# Designing a minibinder against Methanolobus archease

The target was archease, a protein from Methanolobus.

Target sequence: MSSEMDIDYEYLEHTADVRFRAYGKSLEQAFENAALAMLNVMVETSSVNNSLSVNIELTSFDLDSLLFEWLSEILFVFEVDELVFGRIEVNKITVDEDNEQCSLEATLYGESIDLSVHVFDTEVKAATYNDMRIENSDAGWMIQATVDT

Starting binder sequence: ERERRRDDFRDEDAKEALIEVAIQMLEALLKFIEALPDGDGDTKELAREFQRLMQDRFKEAIREVKGDPELARELESIYRVARRIAKAFARAFQ

The two are predicted to dock like this:
């Protein structure tokens, strides 16, 4: 139990998909580490020069759908704006269960994709709701997510 | 072909939900494609607008069916196909 909370994320074996668990002392940190886990499927994020940044603001109905939008938006920016990220900062997540409204404010740090520098491995095609879990305990937050590859 | 006798009502509601989502996604995709060849906008901006629209539609649909894992997976598949098509068009018109 405590060893799972001593790491930021881990990959779980699955057939054609990749499943991971991301951890954080806060919900924001768990969302950061979920993004890093997904990005590290495709590229070694520690190799990325964090010379530019992109701001992201999202609103959704609940935490599950907020996580789905979060991962999907990162994939969109990666694919369409041709940016790769080495550092993820989730500044604030707000949960208003009474109004079925959750929001996220974040900054992604990275650079333009340069195939002469960046080594890409496995393509992540989409985020999914498959086996998605967002749980809080005394040890902190755990996010389990599955991405289609 | 095996029939689902116990779940006939749920199967019919599920089919109608899937059809409605598919129609909405096709309509959004057609609007996106119509804007590409002669649009004033950046292809990236058009792709972002389309993806936001698709995410909003998917989010509403999944909220209605989150209690049914099989239907949720089918909606995810429809959404993934729509994303792949939009990405292919955005690349072709860069």
């Amino acid at each position: 139990m405590s060893s799972e909370m001593d790491i930021d994320y881990e990959y779980l074996e699955h057939t054609a998909d990749v499943r991971f668990r991301a951890y954080g002392k806060s919900l924001e940190q768990a969302f950061e580490n979920a993004a890093l886990a997904m990005l590290n499927v495709m590229v070694e994020t520690s190799s990325v020069n964090n010379s530019l940044s992109v701001n992201i603001e999202l609103t959704s109905f609940d935490l599950d759908s907020l996580l789905f939008e979060w991962l999907s938006e990162i994939l969109f920016v990666f694919e369409v704006d041709e940016l790769v990220f080495g550092r993820i900062e989730v500044n604030k997540i707000t949960v208003d269960e009474d109004n079925e409204q959750c929001s996220l404010e974040a900054t992604l740090y990275g650079e333009s994709i340069d195939l002469s520098v960046h080594v890409f491995d496995t393509e992540v095609k989409a985020a999914t709701y498959n086996d998605m879990r967002i749980e809080n305990s005394d040890a902190g937050w755990m996010i389990q997510a599955t991405v289609d590859t | 072909e095996r029939e689902r006798r116990r779940d006939d009502f749920r199967d019919e509601d599920a089919k109608e939900a899937l059809i409605e989502v598919a129609i909405q996604m096709l309509e959004a995709l057609l609007k996106f494609i119509e804007a590409l060849p002669d649009g004033d906008g950046d292809t990236k901006e058009l792709a972002r607008e389309f993806q936001r629209l698709m995410q909003d539609r998917f989010k509403e649909a999944i909220r209605e069916v989150k209690g049914d894992p099989e239907l949720a997976r089918e909606l995810e598949s429809i959404y993934r196909v729509a994303r792949r098509i939009a990405k292919a068009f955005a690349r072709a018109f860069q």

Every structure and outcome here was computed, by comparing modelled complexes, and none was measured.

## Around the target's Val80

Let's begin with K87I, in the binder's third helix. Introducing it raised predicted binding. The starting design had no reliable placement on the target, whereas this variant settled with Ile87 against the target's Glu79 and Val80. A branched hydrocarbon probably suited the valine better than a charged lysine did. This became the working design.

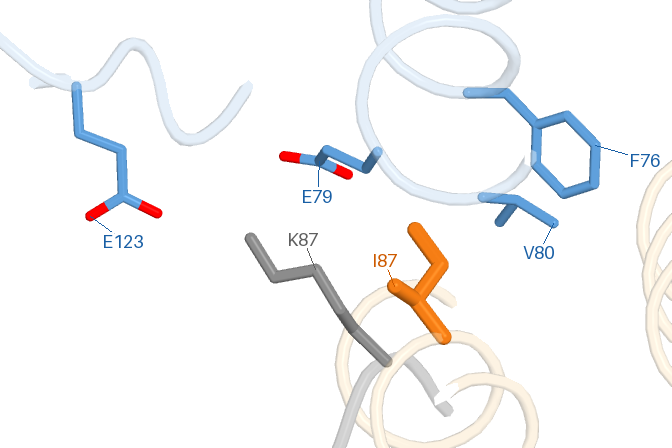
The K87I change near the target's Phe76, Glu79, Val80 and Glu123, with the old side chain in gray, the new one in orange and target residues in blue. Throughout, dashed lines are the polar contacts of just the one model drawn; some don't hold up in repeat predictions, and the text doesn't count them.

The next variant paired K44I, in helix 2, with Q94A, at the binder's tail. Judged against the working design, it showed diminished predicted binding. Lys44 had only grazed the target's Val80 and Asp81, and Gln94 had grazed Val80, yet without them the binder could no longer be placed with confidence. Such light contacts hardly explain that, and neither change could be blamed alone. Both were dropped.

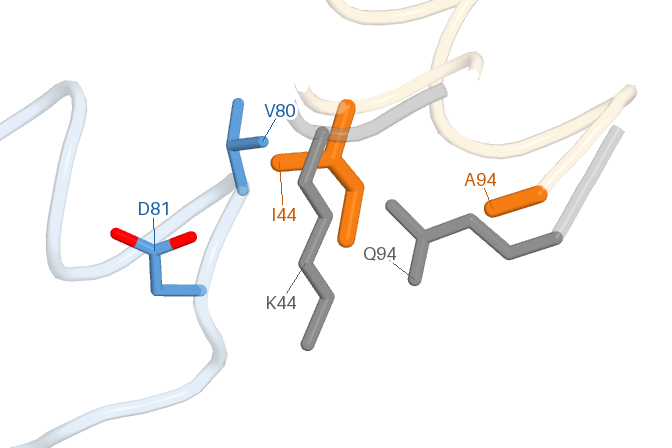
The K44I and Q94A changes, shown with the target's Val80 and Asp81.

The variant with K44L and F58L, both in helix 2, was also a weaker binder in the prediction, and was set aside. Again no dependable arrangement emerged. Besides Lys44, it gave up Phe58, whose ring had rested against the target's Phe68 and Tyr129. Losing aromatic contact may have mattered, as may putting a hydrocarbon near Asp81, but the two effects could not be separated.

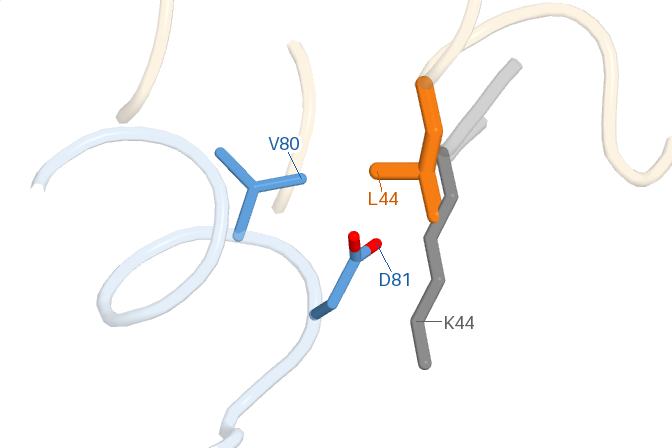
The K44L change, shown with the target's Val80 and Asp81.

## The target's aromatic rings and nearby acids

Binding was then modelled for I62H, in helix 2, which neither helped nor hurt appreciably. Ile62 had lain against two target loop residues, Phe61 and Tyr129, while the more polar histidine touched only Tyr129. The lost contact had little apparent cost here, and the working design kept its isoleucine.

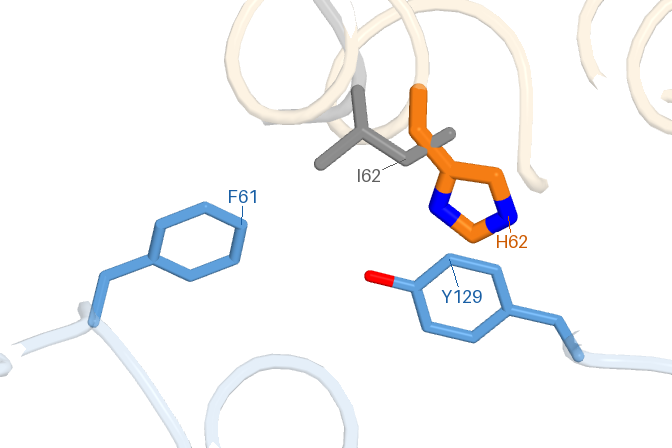
The I62H change beside the target's Phe61 and Tyr129.

With R48Y, also in helix 2, predicted affinity increased over the working design. Arg48 had formed salt bridges with the target's Glu73 and Asp81 and leaned on Phe76. Tyrosine gave up the bridges but lay against Phe76, Val77 and Asp81, and hydrogen-bonded to Asp81. The binder's Ala47 also reached the target's Val80, and Ile87 reached Phe76. Tyrosine plausibly fitted both sides of this site, with a ring for the hydrophobic surface and a hydroxyl for the acid. The change was carried forward.

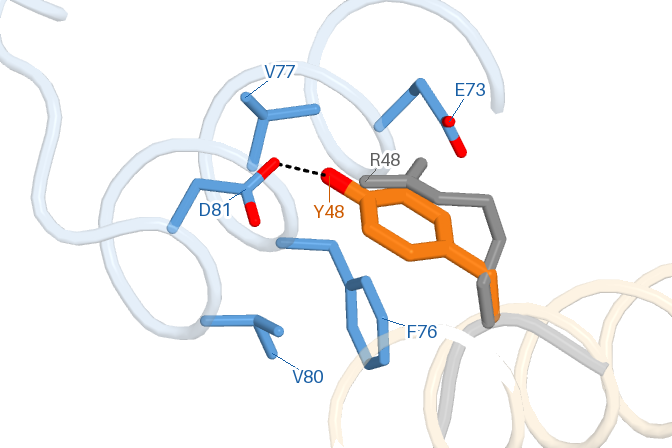
The R48Y change among the target's Glu73, Phe76, Val77, Val80 and Asp81.

Introducing R91K, in helix 3, left predicted binding essentially intact. Arg91 had hydrogen-bonded to the backbone of the target's Glu79 and formed a salt bridge with Glu82. Lysine bridged to Glu79 instead. One acidic partner seems to have served about as well as another, and the arginine stayed.

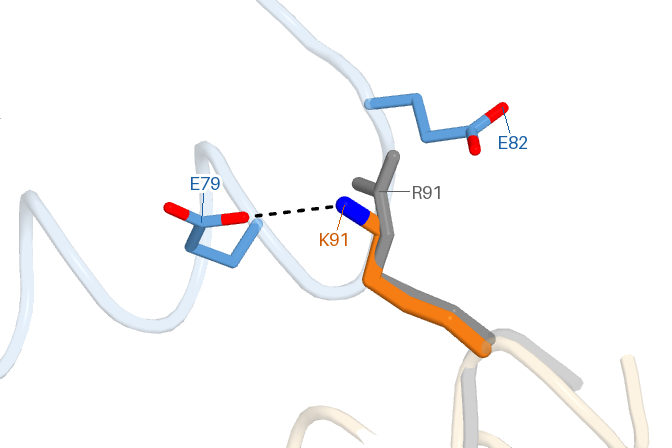
The R91K change near the target's Glu79 and Glu82.

Then I62H came up again. Judged against the working design, which now carried Tyr48, it gave greatly diminished predicted binding and was discarded. As before, histidine kept the target's Tyr129 and lost Phe61. This time, though, the binder's Ala47, Gln55 and Glu76 also lost touch with the target's Phe76, Glu69 and Thr128, respectively. That suggests a wider loosening, and it shows how the same change can fare differently in another background.

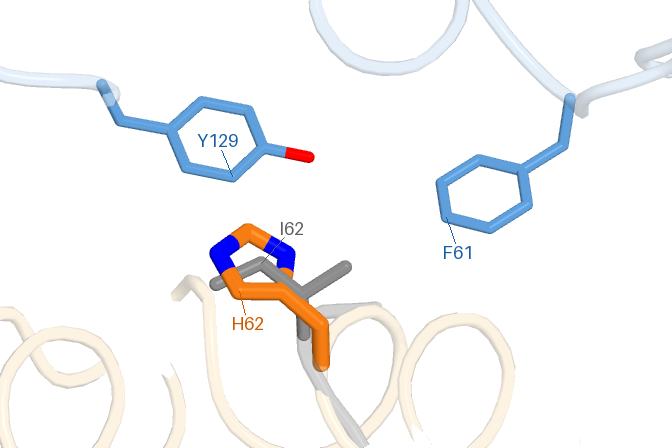
The I62H change, shown with the target's Phe61 and Tyr129.

The Q51R variant, changed in helix 2, was predicted to be a far weaker binder than the working design. Gln51 had rested on the target's Phe76, and arginine kept that contact while adding a salt bridge to Glu73. Locally, that looked attractive. But the binder's Gln55 came away from the target's Glu69, and Arg84 from Lys125, so fitting the longer side chain into this design may have disturbed other contacts. Gln51 stayed.

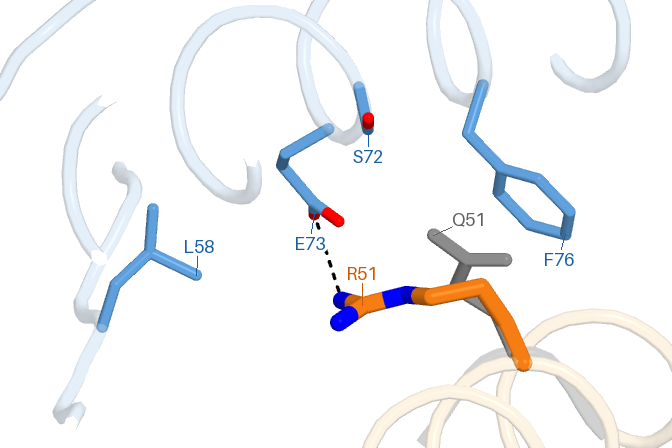
The Q51R change among the target's Leu58, Ser72, Glu73 and Phe76.

Binding was modelled for Q55R, one helical turn along, and it made no real difference. Gln55 had touched the target's Glu69. Arginine did too, and added a contact with Leu58 and a salt bridge to Glu73. Exposed charge pairs compete with water, which may be why the extra bridge brought no gain. The change was not kept.

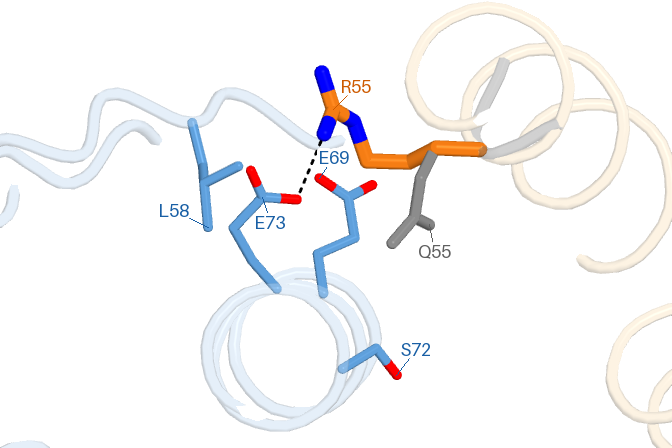
The Q55R change among the target's Leu58, Glu69, Ser72 and Glu73.

## The target's Glu79 to Asp81 stretch, and Tyr129

Predicted affinity following A90Y, in helix 3, rose above that of the working design. Ala90 had made no consistent contact, but tyrosine reached the target's Val80, lying against it and hydrogen-bonding to its backbone. The binder's Tyr48 now touched Val80 too. Meanwhile Arg91 lost its hydrogen bond to the target's Glu79 and its bridge to Glu82. Covering the valine apparently outweighed those losses, and Tyr90 joined the working design.

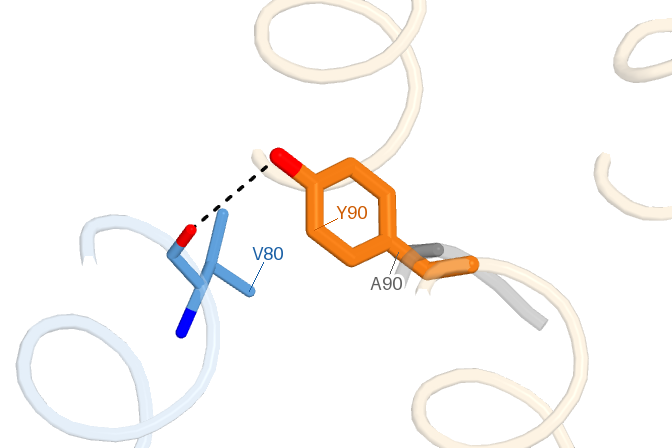
The A90Y change beside the target's Val80.

Introducing R91K into this new background again left predicted binding about where it was. Arg91 now only brushed the target's Glu79, whereas lysine lay against it and formed a salt bridge. The closer contact brought no clear benefit, suggesting that either positive side chain would do. Arg91 was retained.

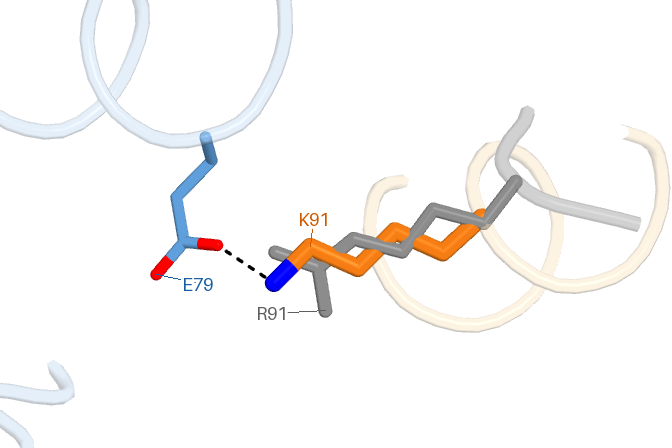
The R91K change beside the target's Glu79.

Next came K44H in helix 2, together with A72V in helix 3. Judged against the working design, the pair conferred improved predicted binding. Lys44 had by now been lying against the target's Asp81 in a salt bridge, and histidine kept the contact with a hydrogen bond instead. Ala72 had lacked a regular partner, while the larger valine reached the target's Tyr129. Either the polar pairing or the added hydrophobic contact could have been responsible, or both. The two changes went forward together.

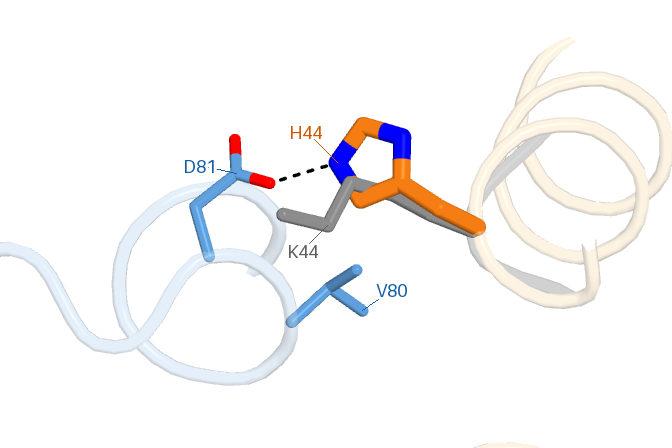
The K44H change, shown with the target's Val80 and Asp81.

## Polar contacts along the binder's helices

The K59Q variant, in helix 2, was little different from the working design in predicted binding. Lys59 had hydrogen-bonded to the backbone of the target's Thr59, touched Ser60 and Phe61, and formed a salt bridge with Glu69. Glutamine kept Phe61 and hydrogen-bonded to Ser60 and Ser65, while the binder's Ile87 lost the target's Phe76. One set of polar contacts seemingly stood in for another, and Lys59 remained.

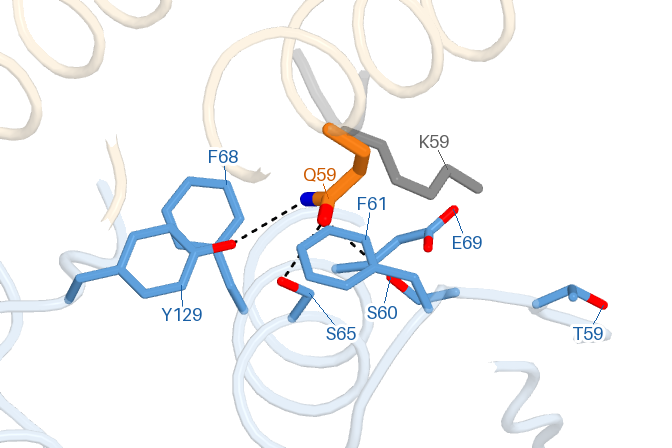
The K59Q change among the target's Thr59, Ser60, Phe61, Ser65, Phe68, Glu69 and Tyr129.

Binding was modelled for R83T, in helix 3, and the change helped. Arg83 had formed a salt bridge with the target's Glu79 and a hydrogen bond to the backbone of Lys125, whereas threonine merely skimmed Phe76. Elsewhere, the binder's Arg91 gained a bridge to Glu79, and its Glu76 lost contact with the target's Tyr129. These contacts do not readily explain the gain, although removing a long side chain may have relieved crowding. Thr83 was carried forward.

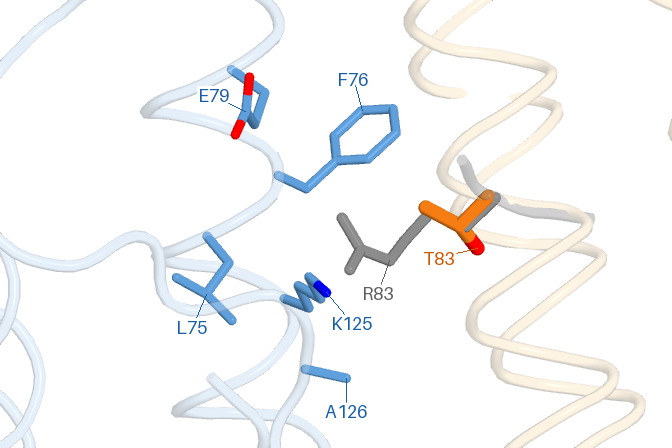
The R83T change among the target's Leu75, Phe76, Glu79, Lys125 and Ala126.

When Q51R returned, predicted affinity was roughly maintained relative to the working design. Where glutamine had touched only the target's Phe76, arginine touched Ser72 as well and bridged to both Glu69 and Glu73. The binder's Gln55 gained hydrogen bonds to those same acids, but Lys59 lost its bridge to Glu69, and Tyr48 lost the target's Val77. This background seemed to accommodate the arginine by trading contacts, and the change was not adopted.

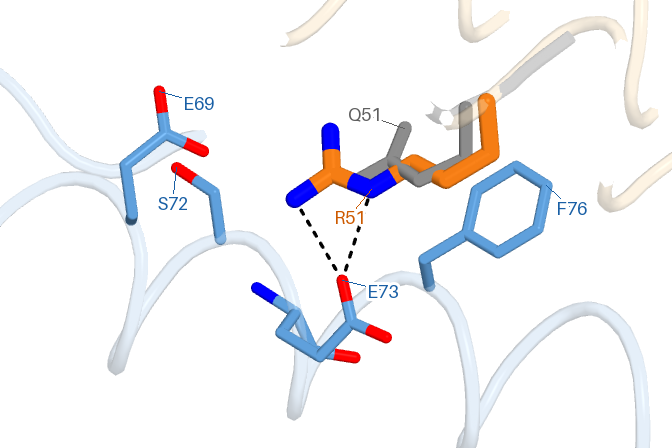
The Q51R change among the target's Glu69, Ser72, Glu73 and Phe76.

Introducing L26E in helix 1, along with Q55R, lowered predicted binding. Neither leucine nor glutamate at position 26 made lasting contact with the target. Arg55 kept the contact with the target's Glu69 and added a bridge to Glu73, while the binder's Lys59 and Glu76 gained contacts with Glu69 and Tyr129, respectively. None of that explains the decline. Q55R alone had been neutral, so the new charge at 26 may have unsettled the binder's own fold, but that earlier comparison used a different background. Both changes were dropped.

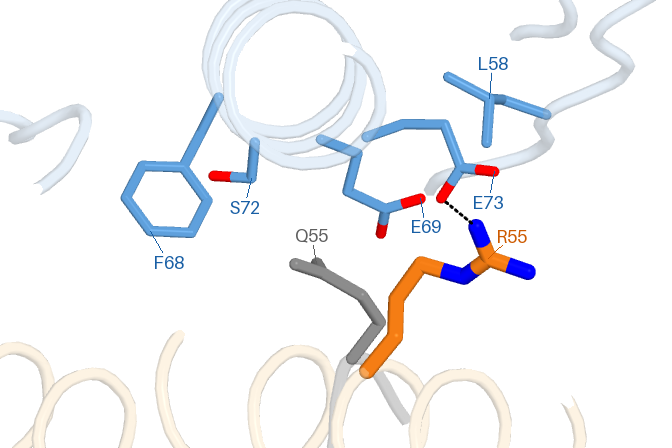
The Q55R change among the target's Leu58, Phe68, Glu69, Ser72 and Glu73.

## The assembled interface

The best design overall carried K87I, R48Y, A90Y, K44H, A72V and R83T. It was predicted to bind far better than the starting design, through a confidently modelled interface built from helices 2 and 3.

Final binder sequence: ERERRRDDFRDEDAKEALIEVAIQMLEALLKFIEALPDGDGDTHELAYEFQRLMQDRFKEAIREVKGDPELVRELESIYRVATRIAIAFYRAFQ

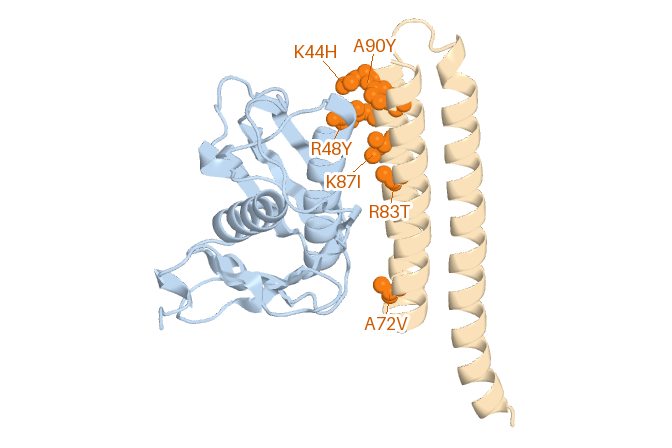
The whole final complex, with the target in pale blue, the binder in pale orange and the side chains that differ from the start as orange spheres.

So what does this target want? Above all, the predictions favored covering its Phe76, Val77 and Val80 with hydrophobic or aromatic side chains, supplied here by the binder's Ile87, Tyr48 and Tyr90. At the neighboring Asp81, they favored partners able to hydrogen-bond, namely Tyr48 and His44, though the histidine was only tried alongside Val72. At binder position 83, a small threonine was preferred to arginine.

The target's Phe61, Phe68 and Tyr129 formed a second modelled patch, met by the binder's hydrophobic Phe58, Ile62 and Val72 and its aromatic Tyr79. Around these patches, the binder's Arg63, Lys66, Arg80 and Arg84 paired with target acids, although their contribution was never tested. Position 91 accepted arginine or lysine, and position 59 lysine or glutamine.

The predictions argued against histidine at 62 and arginine at 51, each neutral at best and very costly at worst. They also suggested caution with aliphatic residues at 44, leucine at 58, alanine at 94 and glutamate at 26, all seen only in paired changes. And they gave no reward for simply adding salt bridges: on this acidic surface, the favored designs covered the hydrophobic patches while keeping polar partners for the acids beside them.